# Lab notebook: an antibody Fv against bacterial translation initiation factor IF-1

The target is IF-1, a small bacterial protein that binds the small ribosomal subunit as translation begins. The binder is an antibody Fv, a VH paired with a VL. Residues are numbered sequentially along each chain, so the numbers may differ from standard antibody schemes.

Target, IF-1: MPLKVQGKVIEALADSTFRVLLEENNSEILAYVAGRLRMNKIKILPGDTVVVEINSLSDKRGRIVYRGRMK
Starting Fv: VH: EVQLQQSGPVLVKPGASVKISCKASGYTFTDYRMHWVRQSNGKSLEWIGRIDLENGDTSYKHNFKDKASLTVDKSSSTAYMELHSLTSEDSAVYYCARNNLDYWGQGTTLTVSS VL: QAVVTQESALTTSPGETVTLTCRSSTGAGGARQDSNWVQEKPDHLFTGLIAGTSFRFPGVPARFSGSLIGDKAALTITGAQTEDEAIYFCALFYNNQYVFGGGTKLTVL

This is the structural model for those sequences.
């Protein structure tokens, strides 16, 4: 099962991807926006708190599934 | 492992249309966008357009708006590019590439010969 | 319309450090945060190296690094190896499109 981790969007990159600083381990990853968020036209901006899906904490790519803090 | 497998080489006459496929495996297909790029005479790369693989949204470079049509079949994890009204100037190797250009297909050679 | 300029060719030797550069004709935003580096090896074998100016993709050897040098994007190979002989393309993401440089042929003797 993928892990859900909270992070902060540091920088908007090309093609709807983002540099995100993960709170769990202070690593930076390249995160893309999940298709469901793109379909709902959710806008992600630098400074936003996001929830990212990854397979392990060592991953360098992740999927933004929610704009906001984890509950 | 991520793989992008393109359809084989194509030889056609001027005026024809062709459809090139790009089958993806090893990742969640609809989370990404697919870009299409061509390389003419083994040198310069030219971006053609891209398609959002979840919602089908497309964007094209201006000179390709009437030349290329991008589509997707989610059920087979396959992106398509149809090229229309071909001329010898369209002879090139055509690539699909996953967004941020990390993985590329092997290329499809298109030869338009009169 | 942006023009992306790269060195046409560079020669290096195994173990040496070499830097390839990429400059946009517009300068504004072109090379900084939106630059990508792609390697083409013989027989049209393309592999992505770097996105977002400095983000190295998983599986790319650590000797490859991306940076900004003034208004240019840069790809540095620290300790070049013979298998690094290839053509290197810079791609800038500008106005929702990629614009490619002409490619740099790197020879490792």

Structures and binding effects alike come from computation; nothing here is measured at the bench.

The modelled site mixes charge with small greasy patches. On the target, Arg38, Arg61 and Arg63 offer positive charge, Asp15 offers negative charge, and Ala14, Ile29 and Leu30 offer nonpolar surface. In the starting model, VH brings mostly polar and charged groups: Asp31, Asp52 and Asp102 form salt bridges with target Arg63, Arg38 and Arg61, while Arg33 pairs with target Asp15. VL brings mostly bulk: Phe55, Phe57 and Pro58 cover target Ile29, Leu30 and Lys60, and Phe93 rests on target Ala14.

Each round alters the template, meaning the best design so far.

## Round 1: VH asparagine 99 to glycine

Asn99 sits in CDR-H3, where its side chain lies against target Asp15. The change strips that side chain back to a hydrogen.

The variant comes out far behind the template in the prediction, so Asn99 stays. The model finds no reliable placement for Gly99, leaving no new contacts to read. A likely reason is simply that glycine has no side chain to cover Asp15.

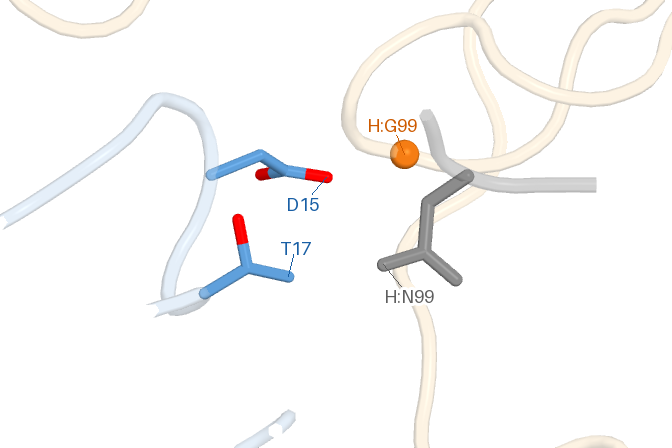
Close-up of VH asparagine 99 to glycine, with the old side chain in gray, the new one in orange, and target Asp15 and Thr17 in blue. Throughout, dashed lines are the polar contacts of just the one model drawn; the text follows the consensus of the predictions, so the two can differ.

## Round 2: VL serine 54 to glutamate

Ser54, in CDR-L2, only grazes target Arg19. Glutamate is longer and negatively charged, which on paper could suit an arginine.

The modelled interaction gets much weaker, and serine is kept. Glu54 has no dependable pose, so the contacts do not explain the loss. Opposite charge nearby is evidently no guarantee of a predicted gain.

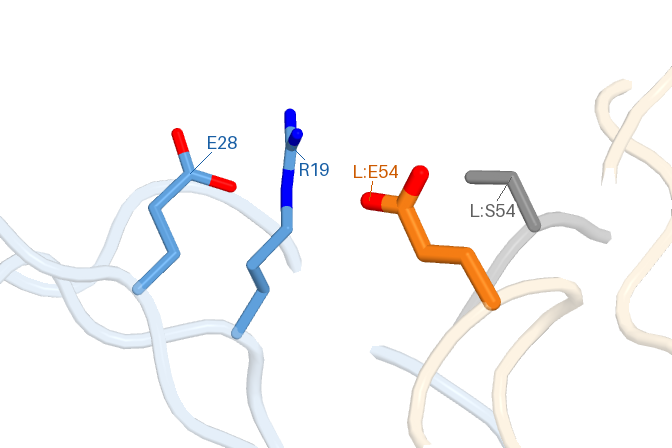
Close-up of VL serine 54 to glutamate, with target Arg19 and Glu28.

## Round 3: VL phenylalanine 55 to leucine

Phe55 is a CDR-L2 residue whose ring covers target Ile29, Leu30 and Lys60. Leucine is also nonpolar, but smaller and without a ring.

This one lands behind the template, by a plain rather than a large margin, and Phe55 remains. Leu55 is not placed with confidence. The inference is that leucine offers too little flat surface to cover the same three residues.

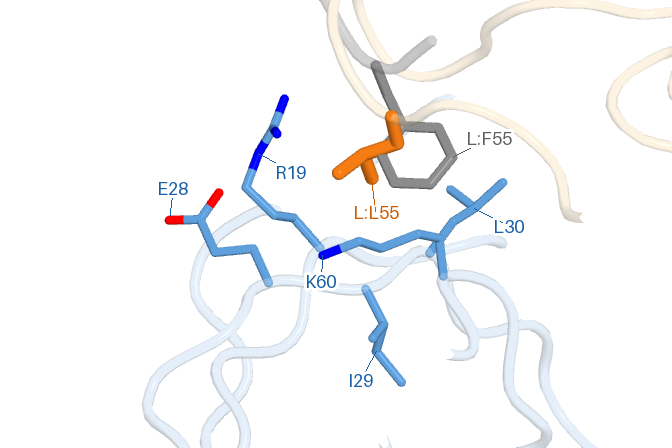
Close-up of VL phenylalanine 55 to leucine, with target Arg19, Glu28, Ile29, Leu30 and Lys60.

## Round 4: VH asparagine 55 to aspartate, with VL phenylalanine 93 to tryptophan

Two changes arrive together. VH Asn55, in CDR-H2, has no steady contact with the target. VL Phe93, in CDR-L3, packs against target Ala14.

The pair comes out ahead in the prediction, and both changes join the template. Trp93 now reaches target Asp15 as well as Ala14, while Asp55 still has no steady contact. Nearby, VL Tyr98 packs on Ala14, VH His35 packs on Asp15, and VH Asn99 trades its packing on Asp15 for a backbone hydrogen bond to target Arg61. Tryptophan's larger ring system probably helps cover this patch, but the two changes are never separated, so neither can claim the gain.

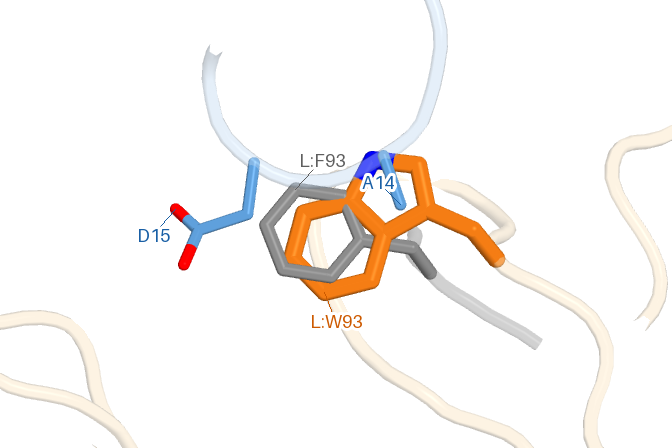
Close-up of VL phenylalanine 93 to tryptophan, with target Ala14 and Asp15.

## Round 5: VH histidine 35 to threonine

His35, in CDR-H1, both hydrogen-bonds to and packs on target Asp15. Threonine is smaller and cannot carry histidine's charge.

The modelled interaction gets stronger, and Thr35 enters the template. Yet Thr35 itself has no steady contact with the target. Instead the whole pose shifts: VH Tyr32 now packs on target Arg61, and VH Asp55 forms a salt bridge with target Arg38. Some contacts go, including hydrogen bonds from VH Arg33 to target Ser16 and from VH Asn100 to target Thr17. The benefit therefore seems indirect, perhaps because a smaller residue lets the chains settle differently.

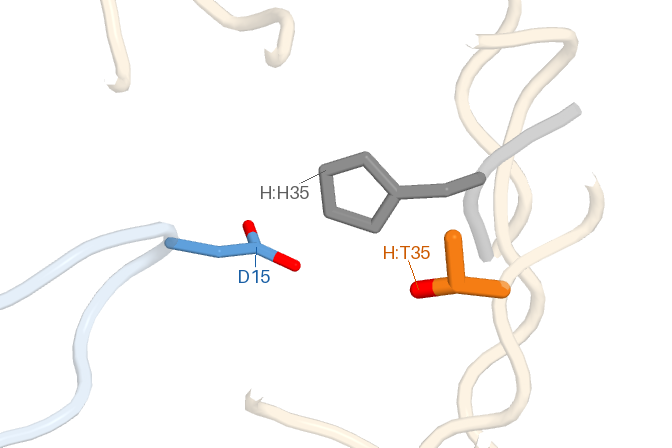
Close-up of VH histidine 35 to threonine, with target Asp15.

## Round 6: VL phenylalanine 57 to leucine

Phe57 is another CDR-L2 aromatic, packed on target Leu30. The change keeps the residue nonpolar but removes the ring.

The variant falls far behind in the prediction, and Phe57 is retained. Leu57 scarcely reaches Leu30. Lost nonpolar coverage is the likely cause, in keeping with the smaller side chain.

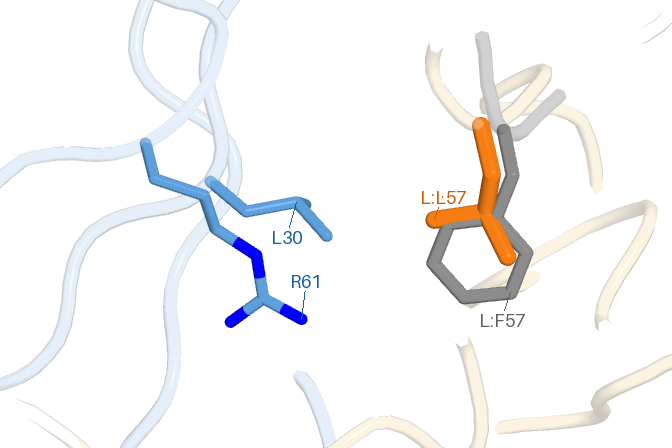
Close-up of VL phenylalanine 57 to leucine, with target Leu30 and Arg61.

## Round 7: VL aspartate 34 to lysine

Asp34, in CDR-L1, makes only glancing contact with target Ala12, Leu13 and Ala14. Lysine reverses the charge and adds a long, flexible carbon chain.

The design comes out ahead, and Lys34 is carried forward. It packs on Ala12 and Leu13, where aspartate made little of the surface. In VH, the Asn99 side chain gains a hydrogen bond to target Arg61, and Asn100 regains its bond to Thr17 while packing on Leu30. A fair inference is that lysine's carbon chain suits this small nonpolar patch better than a short, charged aspartate.

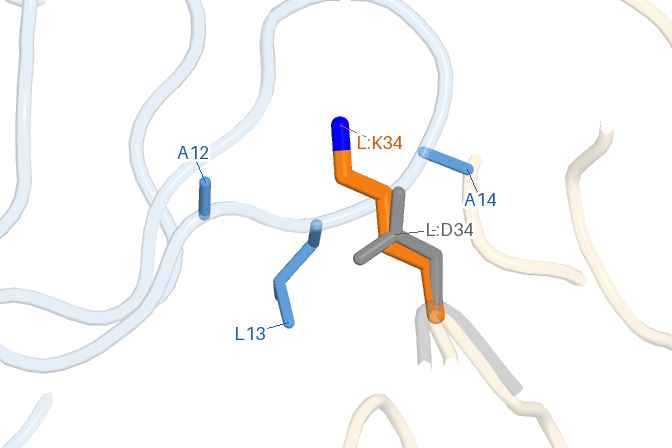
Close-up of VL aspartate 34 to lysine, with target Ala12, Leu13 and Ala14.

## Round 8: VH aspartate 102 to tyrosine, with VL serine 54 to histidine

VH Asp102, in CDR-H3, holds a salt bridge with target Arg61. VL Ser54 now hydrogen-bonds to target Arg19. Both are replaced by larger, ring-bearing residues.

The double variant is much weaker in the model, and the template keeps both original residues. Neither newcomer has a trustworthy position. Tyrosine cannot replace aspartate's negative charge beside Arg61, which may contribute, but the round cannot divide the blame.

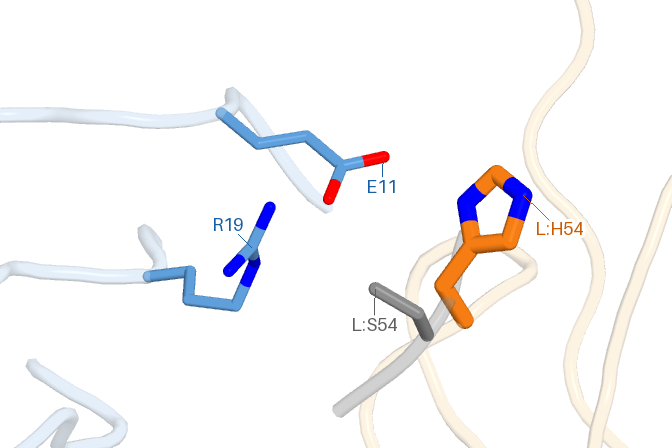
Close-up of VL serine 54 to histidine, with target Glu11 and Arg19.

## Round 9: VH asparagine 99 to serine, with VL glycine 52 to lysine

VH Asn99 hydrogen-bonds to target Arg61 through both backbone and side chain. VL Gly52, in CDR-L2, lies close to target Glu11 and Leu13 with only slight contact.

The prediction puts this pair far behind, so neither change is kept. Ser99 and Lys52 both lack a confident placement. Lysine's bulk beside a close surface is a plausible problem, though serine's part remains unresolved.

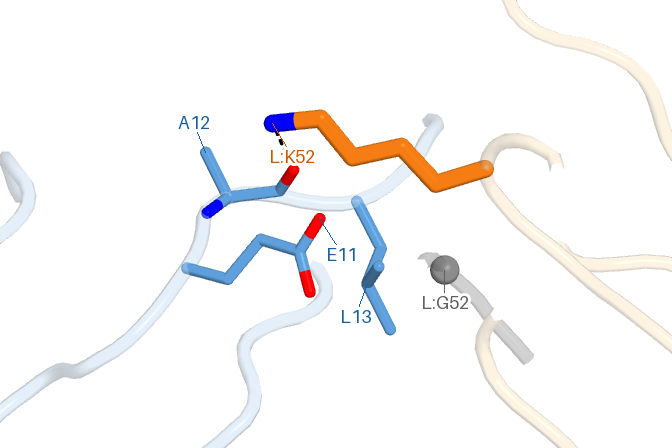
Close-up of VL glycine 52 to lysine, with target Glu11, Ala12 and Leu13.

## Round 10: VH tyrosine 32 to phenylalanine, with VH leucine 53 to alanine

Tyr32, in CDR-H1, packs on target Arg61; phenylalanine keeps the ring and drops the hydroxyl. Leu53, in CDR-H2, has no steady target contact, and alanine trims it.

The result is level with the template, which stays unchanged. Phe32 still packs on Arg61, and Ala53 touches nothing steadily. The Asn99 side-chain bond to Arg61 and the Asn100 packing on Leu30 both disappear, yet the prediction barely moves. The preserved ring probably accounts for some of that tolerance.

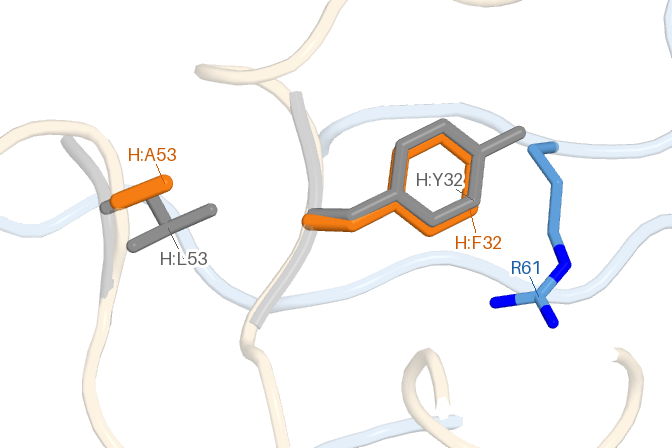
Close-up of VH tyrosine 32 to phenylalanine and VH leucine 53 to alanine, with target Arg61.

## Round 11: VH asparagine 99 to glycine

The change from round 1 returns on a different template. Here Asn99 bonds to target Arg61 through backbone and side chain, rather than packing on Asp15.

The variant comes out behind, and asparagine stays. Gly99 has no steady target contact, and VH Asn100 loses its hydrogen bond to Thr17. New contacts appear elsewhere, with VH Arg98 pairing with target Asp59 and VL Lys34 packing on Ala14, but they do not make up the difference. Losing asparagine's polar side chain, and with it the anchoring at Arg61, is the likely reason.

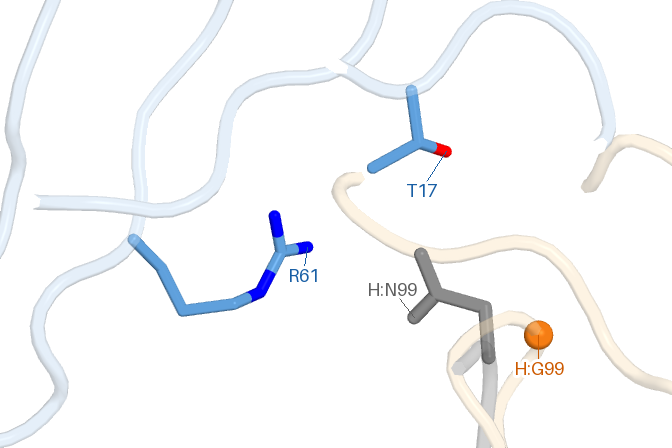
Close-up of VH asparagine 99 to glycine on the later template, with target Thr17 and Arg61.

## Round 12: VL glycine 52 to alanine

Gly52 still sits beside target Glu11 and Leu13, barely in contact. Alanine adds a single methyl group, the smallest possible side chain beyond hydrogen.

Even so, the modelled interaction becomes far weaker, and glycine is kept. Ala52 has no settled pose to inspect. The inference is that this spot has little room for any side chain.

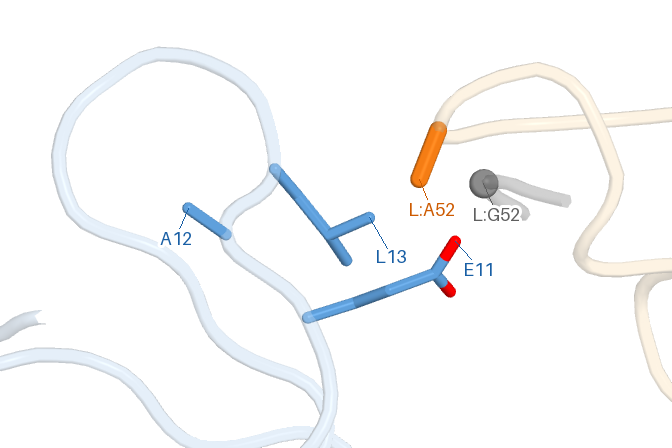
Close-up of VL glycine 52 to alanine, with target Glu11, Ala12 and Leu13.

## Round 13: VH tyrosine 32 to phenylalanine, with VH aspartate 57 to glutamate

Tyr32 packs on target Arg61, as before. Asp57, in CDR-H2, has no steady target contact; glutamate keeps its charge on a longer side chain.

The prediction shows no real difference, so the template stands. Phe32 keeps the packing on Arg61, and Glu57 only brushes target Arg38. So slight a contact would be expected to add little.

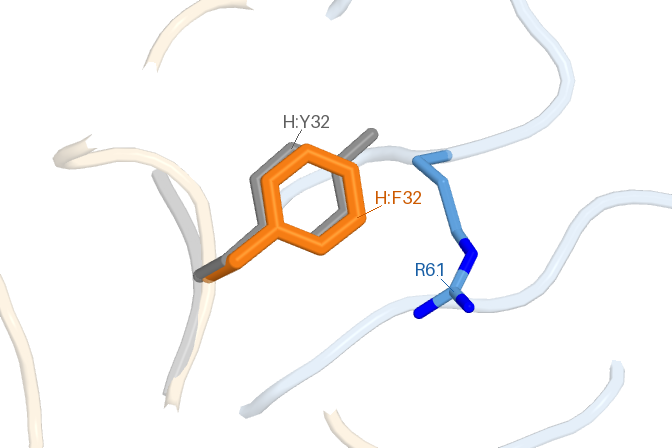
Close-up of VH tyrosine 32 to phenylalanine, with target Arg61.

## Round 14: VL arginine 32 to valine, with VL phenylalanine 55 to threonine

VL Arg32, in CDR-L1, has no steady target contact. Phe55 now spans target Arg19, Glu28, Ile29 and Leu30, and threonine is smaller and more polar.

This pair drops far behind the template, and both original residues remain. Neither replacement is modelled with confidence. Threonine's poor match for nonpolar Ile29 and Leu30 is a reasonable suspect, but valine 32 came along and may share the cost.

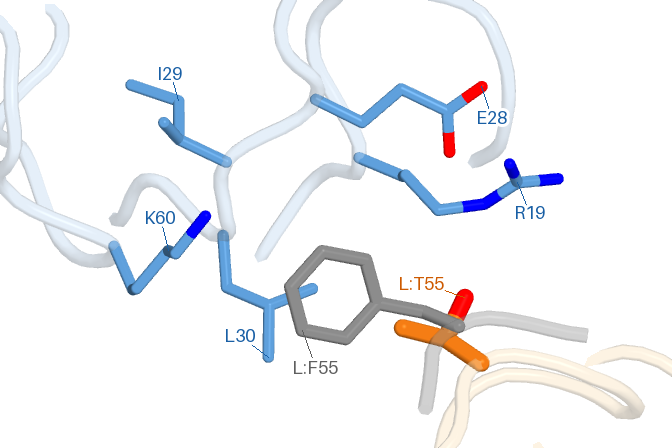
Close-up of VL phenylalanine 55 to threonine, with target Arg19, Glu28, Ile29, Leu30 and Lys60.

## Round 15: VH tyrosine 32 to phenylalanine

Now the CDR-H1 change is made alone, again where Tyr32 packs on target Arg61.

The outcome matches the template, so tyrosine is retained. Phe32 holds the packing on Arg61, and VH Asp57 gains a salt bridge with target Arg38 without lifting the prediction. The ring appears to matter more here than the hydroxyl.

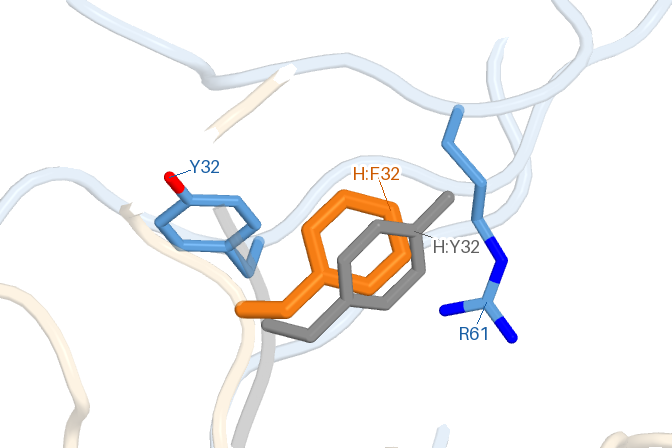
Close-up of VH tyrosine 32 to phenylalanine, with target Tyr32 and Arg61.

## The final design

The best design is the template set in round 7. It carries VH aspartate 55 and threonine 35, and VL tryptophan 93 and lysine 34. It comes out far ahead of the starting Fv in the prediction, with moderate confidence in the modelled interface.

Final Fv: VH: EVQLQQSGPVLVKPGASVKISCKASGYTFTDYRMTWVRQSNGKSLEWIGRIDLEDGDTSYKHNFKDKASLTVDKSSSTAYMELHSLTSEDSAVYYCARNNLDYWGQGTTLTVSS VL: QAVVTQESALTTSPGETVTLTCRSSTGAGGARQKSNWVQEKPDHLFTGLIAGTSFRFPGVPARFSGSLIGDKAALTITGAQTEDEAIYFCALWYNNQYVFGGGTKLTVL

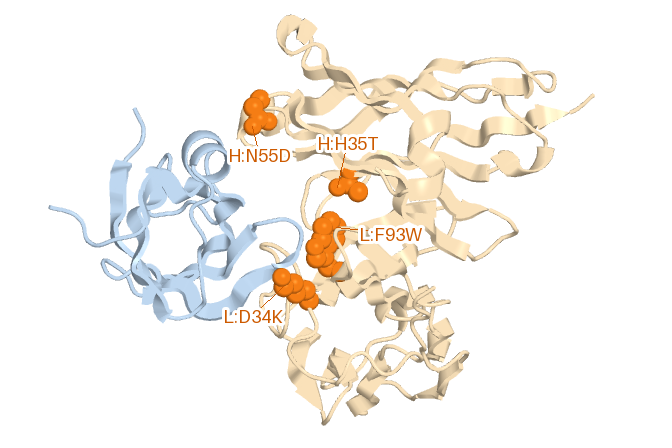
The whole final complex, with the target in pale blue, the binder in pale orange, and the side chains that differ from the start as orange spheres.

## What this target wants from a binder

The predictions favor a nonpolar, aromatic VL face. Phe55 and Phe57 should keep their rings over target Ile29 and Leu30, since leucine falls short at either position. Tryptophan at VL 93 is a promising cover for Ala14 and Asp15, though its gain is shared with VH aspartate 55. At VL 34, a long lysine is favored over aspartate beside Ala12 and Leu13.

VH works mainly through charge and polarity. In the final model, Asp52 and Asp55 pair with target Arg38, Asp102 with Arg61, and Glu54 with Arg63, while Arg33 and Arg50 answer Asp15. Acids facing the arginines look sensible, but replacing Asp102 was tried only alongside another change. Asn99 is best kept: glycine loses on two templates, and serine fails in company. VH 32 wants an aromatic ring, with or without the hydroxyl, and VH 35 favors threonine over histidine.

The clearest thing to avoid is added bulk at VL Gly52, where even a methyl group is predicted to be costly. VL Ser54 is also best left small: glutamate fails alone, and histidine fails in a pair. Finally, counting contacts is not enough. Threonine 35 helps without touching the target, and a new salt bridge in round 15 brings no predicted gain.